# Sequence variants of a minibinder against Arabidopsis At5g48480

The target is the uncharacterized protein At5g48480 from Arabidopsis thaliana.

Target sequence: AQEDVTAVATNGAGPVETHLVFTEFKQMLLVEAQKVGDAVTFYKSAFGAIESGHSLYPKRKLDQELPHVLSSELNLAGSSFVVCDVSSLPGFSTAKSEGSGVTFLLGTKDAEAAVAKAVDAGAVKVEVTEAEVELGFKGKVTDPFGVTWIFAEKKTVITDENKEV

Starting binder sequence: SEEMRRIVEEYFEKLEEIRKRTRELLKRLIKKYPEYEEEIREAYYYLLYESYVMKNQALIQLKQGKNDEELYEKVKEFIRQWEEFYEKYAKLL

This is the structural model for those sequences.
Amino acid sequence: AQEDVTAVATNGAGPVETHLVFTEFKQMLLVEAQKVGDAVTFYKSAFGAIESGHSLYPKRKLDQELPHVLSSELNLAGSSFVVCDVSSLPGFSTAKSEGSGVTFLLGTKDAEAAVAKAVDAGAVKVEVTEAEVELGFKGKVTDPFGVTWIFAEKKTVITDENKEV
Amino acid sequence: SEEMRRIVEEYFEKLEEIRKRTRELLKRLIKKYPEYEEEIREAYYYLLYESYVMKNQALIQLKQGKNDEELYEKVKEFIRQWEEFYEKYAKLL
Repeated sequence: AQEDVTAVATNGAGPVETHLVFTEFKQMLLVEAQKVGDAVTFYKSAFGAIESGHSLYPKRKLDQELPHVLSSELNLAGSSFVVCDVSSLPGFSTAKSEGSGVTFLLGTKDAEAAVAKAVDAGAVKVEVTEAEVELGFKGKVTDPFGVTWIFAEKKTVITDENKEV
Repeated sequence: SEEMRRIVEEYFEKLEEIRKRTRELLKRLIKKYPEYEEEIREAYYYLLYESYVMKNQALIQLKQGKNDEELYEKVKEFIRQWEEFYEKYAKLL
């Protein structure tokens, strides 16, 4: 009979001992072909997103009127996400074509104003349910790219001032 | 607001004029320095993309019909950016 010998490999430089470290966590929003610029415009106009970088399709003639944009990274309220042209990712689908259990939430002092501003930029208002209002979700829109955004009004944090020191 | 719309549209025309002149300049520059073609095209398309986004944001703001002072400054900033871009590359011819 053969015995299994489990060796901790090694020699002290085992590759197994390296800890896996994730360096960032971002949502990637997939939009229809050639719609990245339009999506960036919407997120900047509706939510005040700030673009931190973008990638273009490789070299084109200077006579092309519009850039072909592969992706853009946006910063919004201290977080970032990436808008990506779905045609650069074979086998992927846009948010419009798939349901998702993931929805974006934005905290604001005035959800009604946030909805109005988003609608002015091209979103569609969605009515919130009574249950959603009880959770603090005071506004909801679906954007032109199939993504749902919820606006929550700021919650007051109560600090316990009666602690004995 | 209608007067402000006309002024912004005039600035968009100026922006388009400098963009076209810049494109023609860069074609000449690439012909002269083909080893820098990729760098030059990349720089041009980044500015073109940023201008596209700015212009569309400005059009949304014009539709909203509110305070246009910030809008003016944004469009003028891009005209200045294109002028600086043009001058930078014109010196290399």

All structures and binding effects described here are computed predictions, not experimental measurements.

## Trial 1: K14R, K32N and Q57S

The starting design is the first template, meaning the best design so far. It receives K14R and K32N in helix 1 and Q57S in helix 2. Its placement on the target is uncertain, so the original residues have no assignable contacts. Predicted binding is essentially unchanged, and the template is kept. The variant also lacks a reliable placement, which suggests that these polar exchanges supply no anchor.

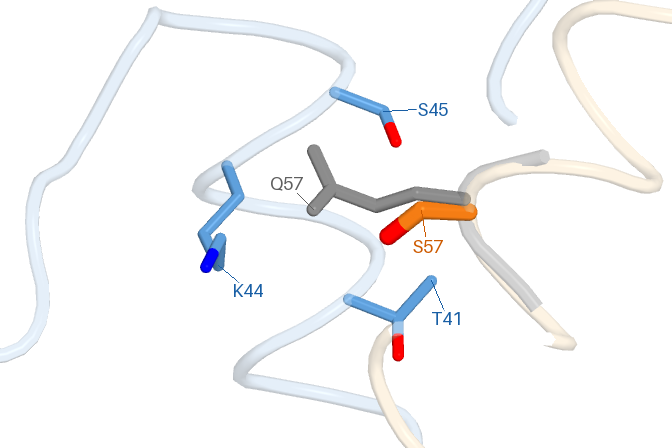
Binder change Q57S, with the old side chain in gray, the new one in orange, and target Thr41, Lys44 and Ser45 in blue. Each close-up shows one of several predicted models, with close polar atoms joined by dashes; only those that persist from model to model count as bonds in the text.

## Trial 2: K27N and V53M

K27N removes a charge from binder helix 1, and V53M lengthens a hydrophobic side chain in helix 2. Neither original residue has a defined partner. The pair reduces predicted binding and is dropped. With no dependable model of the complex, contacts cannot explain the loss.

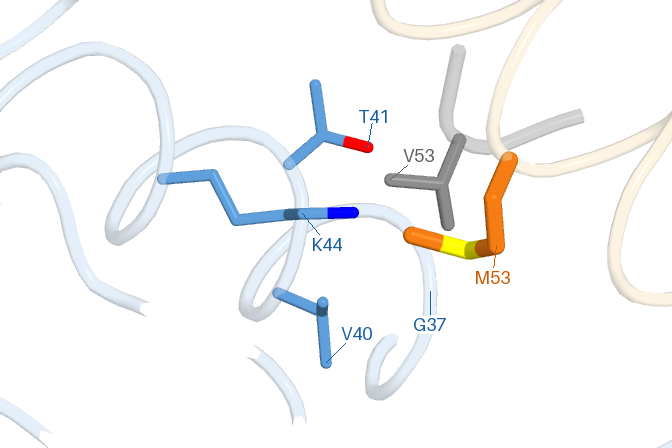
Binder change V53M beside target Gly37, Val40, Thr41 and Lys44.

## Trial 3: Y45L

Binder Tyr45, in helix 2 and without assignable contacts, becomes leucine. Predicted binding stays about the same, so the template stands. The variant can be placed on the target, with Leu45 against target Leu56 and Arg60, but this contact apparently offers too little to give an advantage.

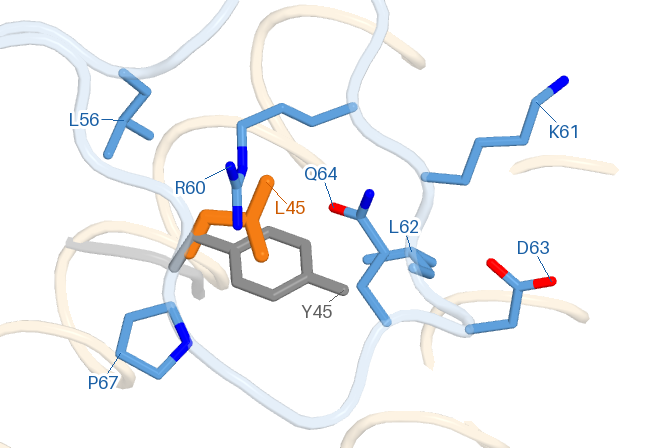
Binder change Y45L with target Leu56, Arg60 through Gln64, and Pro67.

## Trial 4: K27I and N56T

K27I in helix 1 and N56T in helix 2 put β-branched side chains at binder positions with no established partners. Predicted binding is reduced, and neither change is kept. The binding mode remains unresolved. Branching near the backbone can be unfavorable in a helix, especially for threonine, but this explanation is tentative.

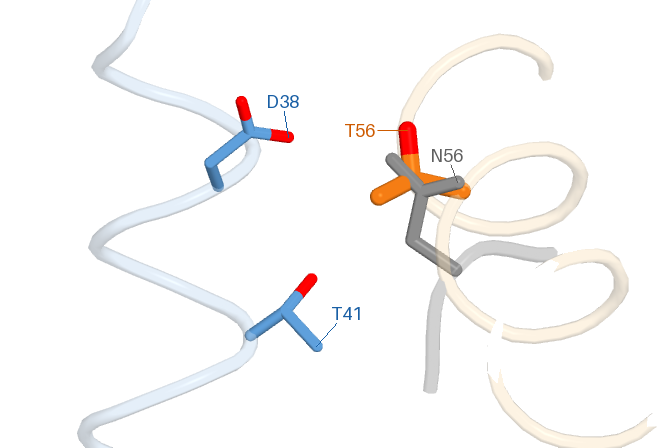
Binder change N56T near target Asp38 and Thr41.

## Trial 5: L26W, K27H and I30W

Aromatic rings replace Leu26, Lys27 and Ile30, neighbors on binder helix 1 whose contacts are undefined. This leaves predicted binding roughly unchanged, and the starting design remains the template. The added bulk does not settle the binder into a credible position.

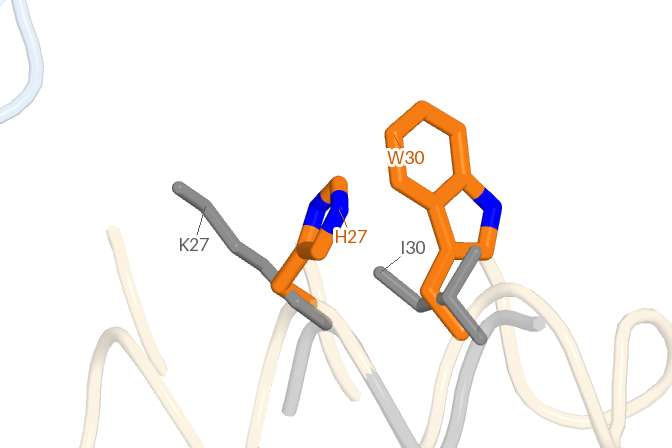
Binder changes K27H and I30W, with the old binder laid onto the new pose and no target residue near enough to draw.

## Trial 6: R23L and E38D

R23L makes a charged position in binder helix 1 hydrophobic, while E38D shortens an acidic side chain in helix 2. Neither old residue has a known partner. Predicted binding is improved, and the variant becomes the template.

The complex now has a defined arrangement, in which Leu23 rests on Leu62 of a target loop and Asp38 makes no lasting target contact. Burial of the two leucines is the more plausible cause, although the changes are not tested separately.

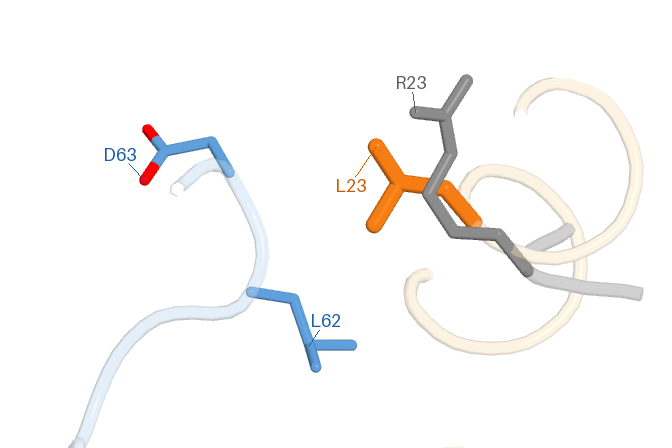
Binder change R23L beside target Leu62 and Asp63.

## Trial 7: L23F and K27V

In binder helix 1, phenylalanine replaces Leu23, which lies against target Leu62, and valine replaces Lys27, which only grazes it. The changes reduce predicted binding and are discarded. The binder loses its defined placement. The ring may fit poorly against target Leu62, or the lysine may be missed; this trial cannot distinguish the two.

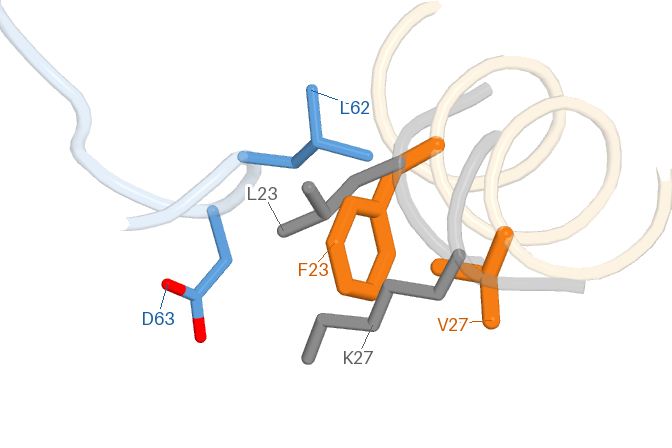
Binder changes L23F and K27V with target Leu62 and Asp63.

## Trial 8: Y45L

Y45L is now made in a template where binder Tyr45 contacts target Lys59 and Pro67 and hydrogen-bonds to the backbone of target Lys61. Here predicted binding is reduced, so tyrosine stays.

Leu45 again meets target Leu56 and Arg60. Binder Arg41 moves its hydrogen bond from the backbone of target Lys59 to that of Arg60, binder Tyr46 reaches target Ser55, and binder Ile60 leaves target Ser45. The change probably disturbs an arrangement at the loop that was not yet established in trial 3.

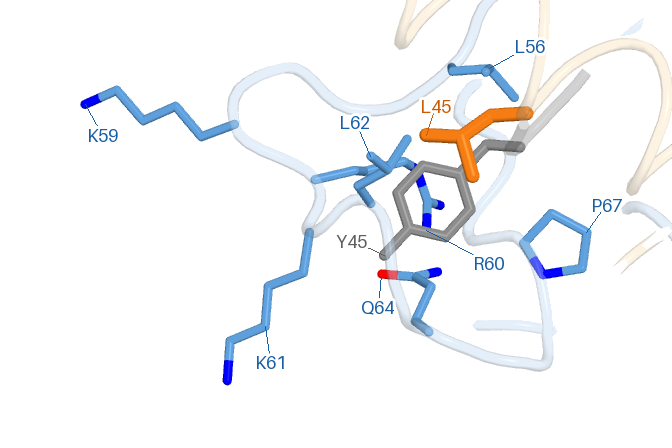
Binder change Y45L among target Leu56, Lys59 through Leu62, Gln64 and Pro67.

## Trial 9: R41E

R41E reverses a charge in binder helix 2. Arg41 lies along target Lys59, Lys61 and Leu62 and hydrogen-bonds to the Lys59 backbone. Predicted binding is about unchanged, and the template keeps arginine.

Glu41 forms a salt bridge with target Arg60 and touches Leu62. Binder Asp38 also reaches Arg60, and binder Glu42 and Tyr45 meet target Leu56. However, Tyr45 leaves target Lys59 and Pro67, and binder Tyr52 leaves target Leu66. The gains and losses appear to cancel.

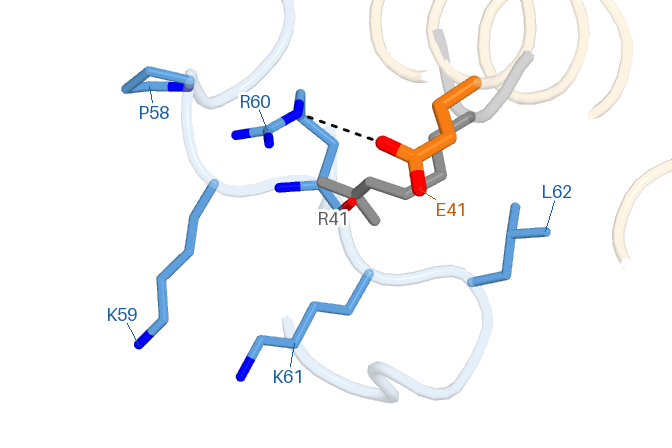
Binder change R41E alongside target Pro58 through Leu62.

## Trial 10: Y46E

Tyr46 in binder helix 2, which leans on target His54, becomes glutamate. The change improves predicted binding and is carried forward.

Glu46 hydrogen-bonds to target His54 and contacts Leu56, both in a strand. Binder Tyr45 gains hydrogen bonds to the backbone of target Leu62 and Gln64. A carboxylate seems to suit the histidine better than a bulky ring does, and may let the neighboring loop sit more favorably.

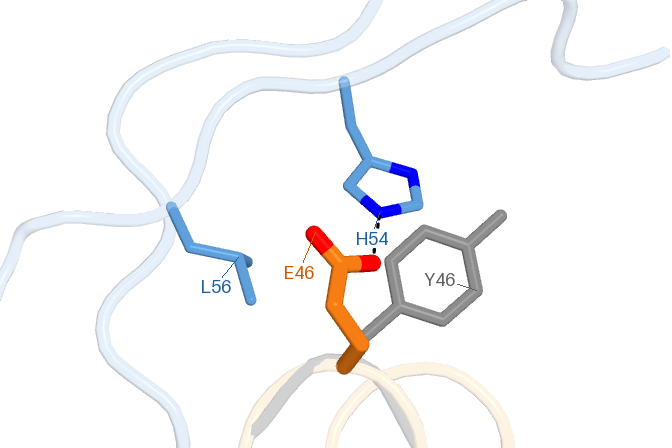
Binder change Y46E with target His54 and Leu56.

## Trial 11: E42K, M54E and Q57I

All three changes lie in binder helix 2. Glu42 and Met54 have no persistent target partner, while Gln57 touches target Lys44. Predicted binding is improved, and all three enter the template.

Glu54 forms a salt bridge with target Lys44, and Ile57 lies against Thr41 and Lys44 in the same target helix. Lys42 only brushes target Leu56 and Arg60, and binder Asn56 loses contact with target Thr41. Matching both the charged tip and the aliphatic stem of Lys44 could explain the gain, but no single change is isolated.

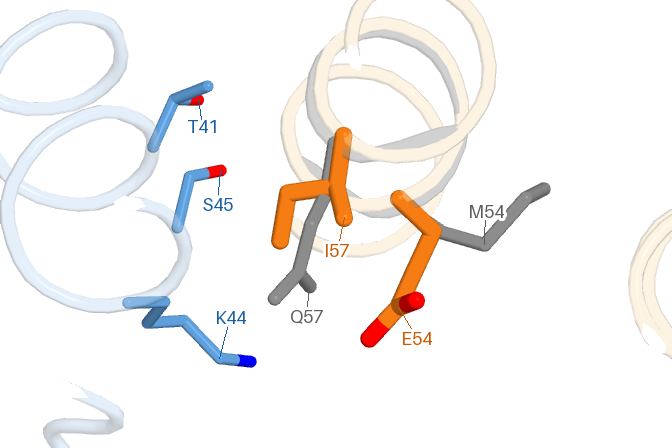
Binder changes Q57I and M54E with target Thr41, Lys44 and Ser45.

## Trial 12: R19E and Y49T

R19E reverses the charge of a binder helix 1 residue that forms a salt bridge with target Glu65. Y49T shortens a helix 2 residue that hydrogen-bonds to target Glu51 and contacts His54, Pro67 and Val69. Predicted binding is greatly reduced, and the template is retained.

The variant can no longer be placed reliably. Glu19 would probably repel target Glu65, and threonine is unlikely to span the surface that tyrosine covers. Either effect could dominate.

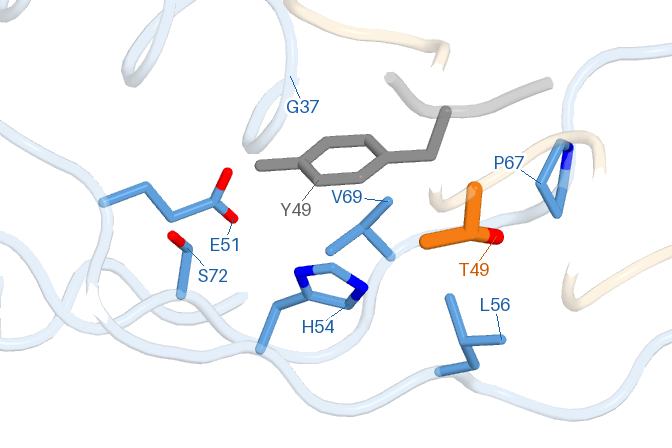
Binder change Y49T with target Gly37, Glu51, His54, Leu56, Pro67, Val69 and Ser72.

## Trial 13: R41E

R41E is made in the current template, where binder Arg41 hydrogen-bonds to the backbone of target Arg60 and touches Leu62. This time predicted binding is slightly improved, and the change is adopted.

Glu41 rests against target Arg60 and Leu62 without a salt bridge, and binder Asn56 regains target Thr41. An acidic residue may suit this basic stretch of the loop, but the neutral result of trial 9 suggests that any benefit depends on the surrounding binder sequence.

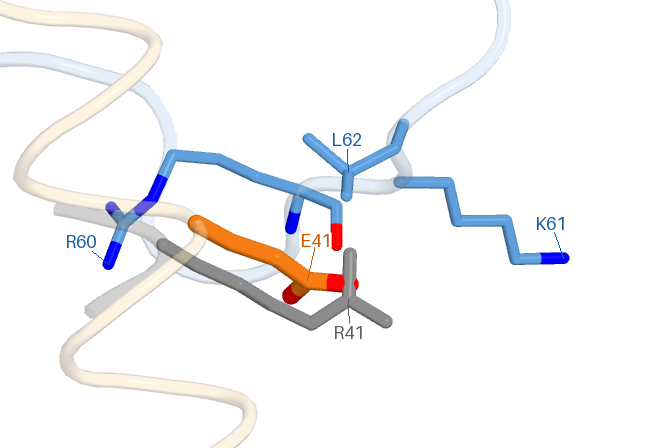
Binder change R41E beside target Arg60, Lys61 and Leu62.

## Trial 14: Y49D, E54Y and I60F

These changes span binder helix 2. Tyr49 hydrogen-bonds to target Glu51 and covers His54, Pro67 and Val69; Glu54 pairs with target Lys44; and Ile60 touches target Ala121. Together the changes sharply reduce predicted binding, and none is kept.

No trustworthy complex emerges. Aspartate removes the ring and could put like charges together at target Glu51, while Tyr54 cannot form a salt bridge. As in trial 12, a large loss accompanies removal of Tyr49, although the other changes may contribute.

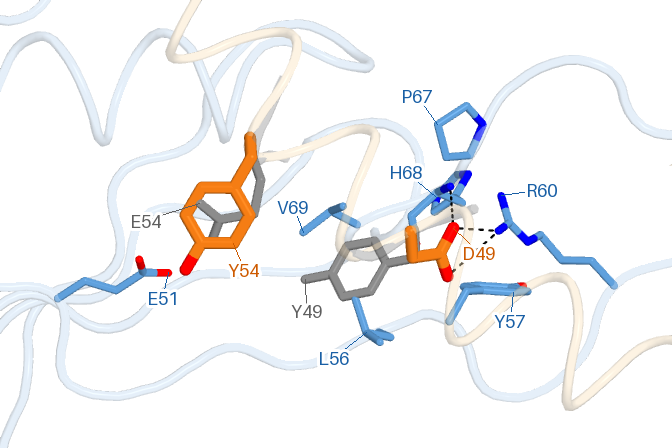
Binder changes Y49D and E54Y, with the old binder laid onto the new pose, near target Glu51, Leu56, Tyr57, Arg60 and Pro67 through Val69.

## Trial 15: V53I and Q81K

V53I enlarges a binder helix 2 residue seated on target Gly37 and Val40. Q81K alters a helix 3 residue with no regular target contact. Predicted binding is slightly reduced, so the template stands.

Ile53 keeps valine's partners and also reaches target Lys44, while Lys81 stays unengaged. Binder contacts form at the loop, including a salt bridge from Asp38 to target Lys59. However, binder Glu54 loses its salt bridge, Tyr52 its packing against target Asp38, and Ile57 its contact with target Thr41. The extra carbon may crowd the target helix.

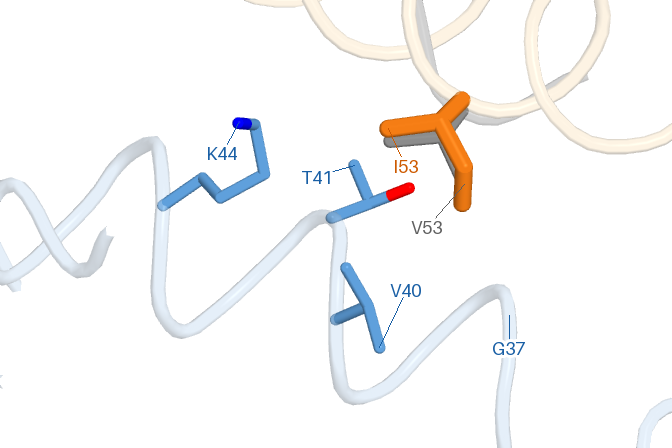
Binder change V53I with target Gly37, Val40, Thr41 and Lys44.

## Trial 16: K42F and D68Y

Aromatic residues replace binder Lys42, which skims target Leu56 and Arg60 from helix 2, and Asp68, which has no stable partner from helix 3. Predicted binding is effectively unchanged, and neither is carried forward. Phe42 engages Leu56 and Arg60 more fully, binder Tyr45 gains target Gln64, and Tyr68 remains off the interface. The extra contact seems to add little.

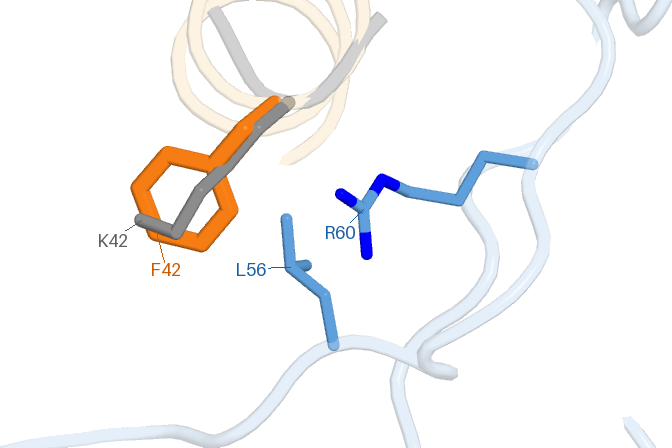
Binder change K42F beside target Leu56 and Arg60.

## Trial 17: Y45A and L48R

In binder helix 2, Y45A removes a ring that contacts target Arg60, Lys61 and Pro67 and hydrogen-bonds to the Lys61 backbone. L48R replaces a leucine in marginal contact with target Gln64 through Pro67. The pair slightly improves predicted binding and joins the template.

Ala45 still touches target Arg60 and Pro67. Arg48 hydrogen-bonds to the backbone of target Glu65 and lies against Pro67. Binder Leu26 gains target Leu62, and Tyr49 trades target Pro67 for Leu56. Arginine may replace the hold on the loop that tyrosine provided, a compensation absent in trial 8, but neither change is tested alone.

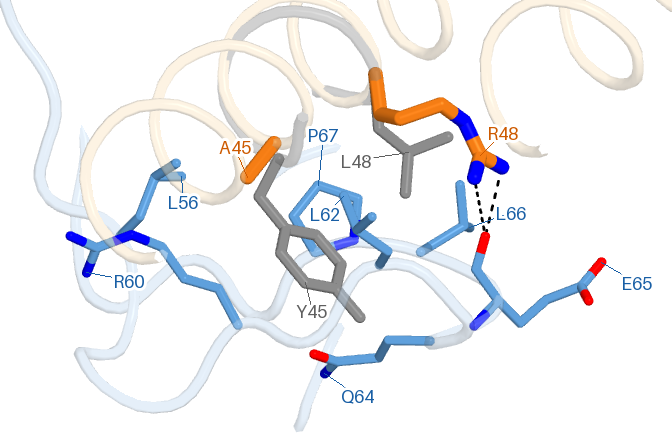
Binder changes Y45A and L48R with target Leu56, Arg60, Leu62 and Gln64 through Pro67.

## Trial 18: I60L

Ile60 in binder helix 2, which contacts target Ser45 in this template, becomes its isomer leucine. Predicted binding is probably reduced, and isoleucine is retained.

Leu60 meets target Ala121 instead. Binder Gln64 gains a hydrogen bond to the backbone of target Asp120, while Tyr49 loses target Leu56. The altered branching may shift the helix, though the contacts offer no clear explanation.

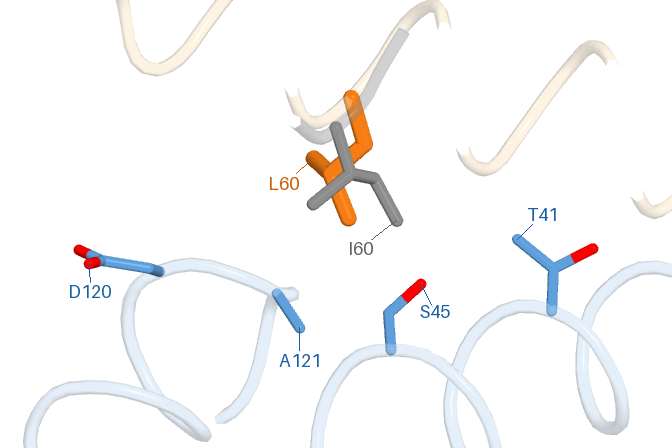
Binder change I60L with target Thr41, Ser45, Asp120 and Ala121.

## Trial 19: E54W

Tryptophan replaces Glu54, the residue of binder helix 2 that forms a salt bridge with target Lys44. The change probably reduces predicted binding and is not adopted.

Trp54 finds no consistent partner. Binder Glu46, Tyr49 and Val53 lose packing against target His54, Leu56 and Gly37, respectively. A new salt bridge from binder Glu41 to target Lys61 and a hydrogen bond from Arg48 to the target Gln64 backbone apparently do not compensate. Since methionine also lacked a partner here, charge seems more useful than hydrophobic bulk.

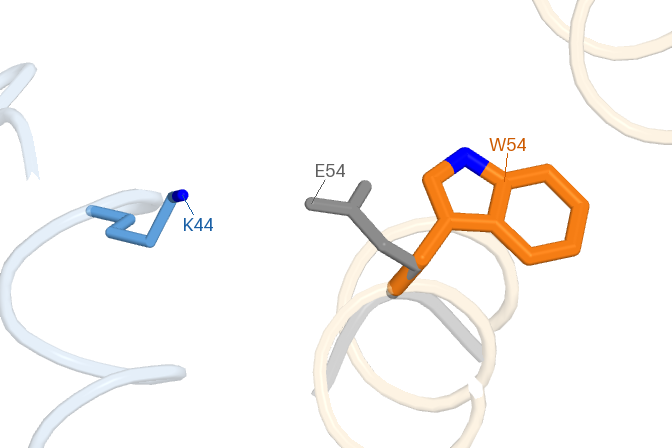
Binder change E54W beside target Lys44.

## Final design and the preferences of the target

The best design is that of trial 17, which carries R23L, E38D, R41E, E42K, Y45A, Y46E, L48R, M54E and Q57I. Its predicted binding is greatly improved over the start, and its interface is modelled with moderate confidence.

Final binder sequence: SEEMRRIVEEYFEKLEEIRKRTLELLKRLIKKYPEYEDEIEKAYAELRYESYVEKNIALIQLKQGKNDEELYEKVKEFIRQWEEFYEKYAKLL

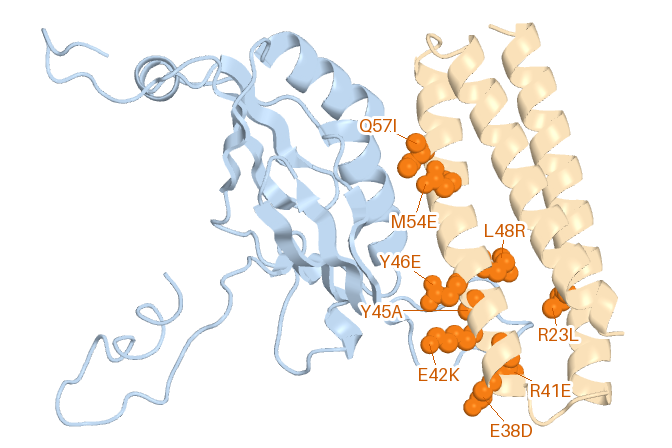
The final complex, with the target in pale blue, the binder in pale orange and side chains that differ from the start as orange spheres.

The predictions favor a binder whose helix 2 carries most of the interface, with helix 1 helping to enclose target Leu62. Binder Leu23, Leu26, Ile30 and Tyr44 give that residue a hydrophobic surround, with Glu41 alongside. The loop backbone appears to want a hydrogen-bond partner, either Tyr45 or, slightly better, Arg48 combined with a small Ala45. Binder position 42 accepts lysine or phenylalanine.

At the target strands, the models favor an acidic binder residue 46 for target His54, and a tyrosine at 49 that bonds to target Glu51 while covering His54, Leu56 and Val69. At the target helices, they favor a compact Val53 over target Gly37 and Val40, an acidic Glu54 with an aliphatic Ile57 around target Lys44, and probably isoleucine at 60 near target Ser45. Binder Tyr52, Asn56 and Gln64 complete this surface at target Asp38, Thr41 and Asp120, respectively.

The predictions weigh most heavily against combinations that remove binder Tyr49 together with a salt-bridging residue, Arg19 or Glu54. They also disfavor leucine at 45 once the loop is engaged and, less certainly, larger side chains at 23 and 53, tryptophan at 54 and leucine at 60. Overall, they favor matching size and charge to each patch of the target over adding bulk.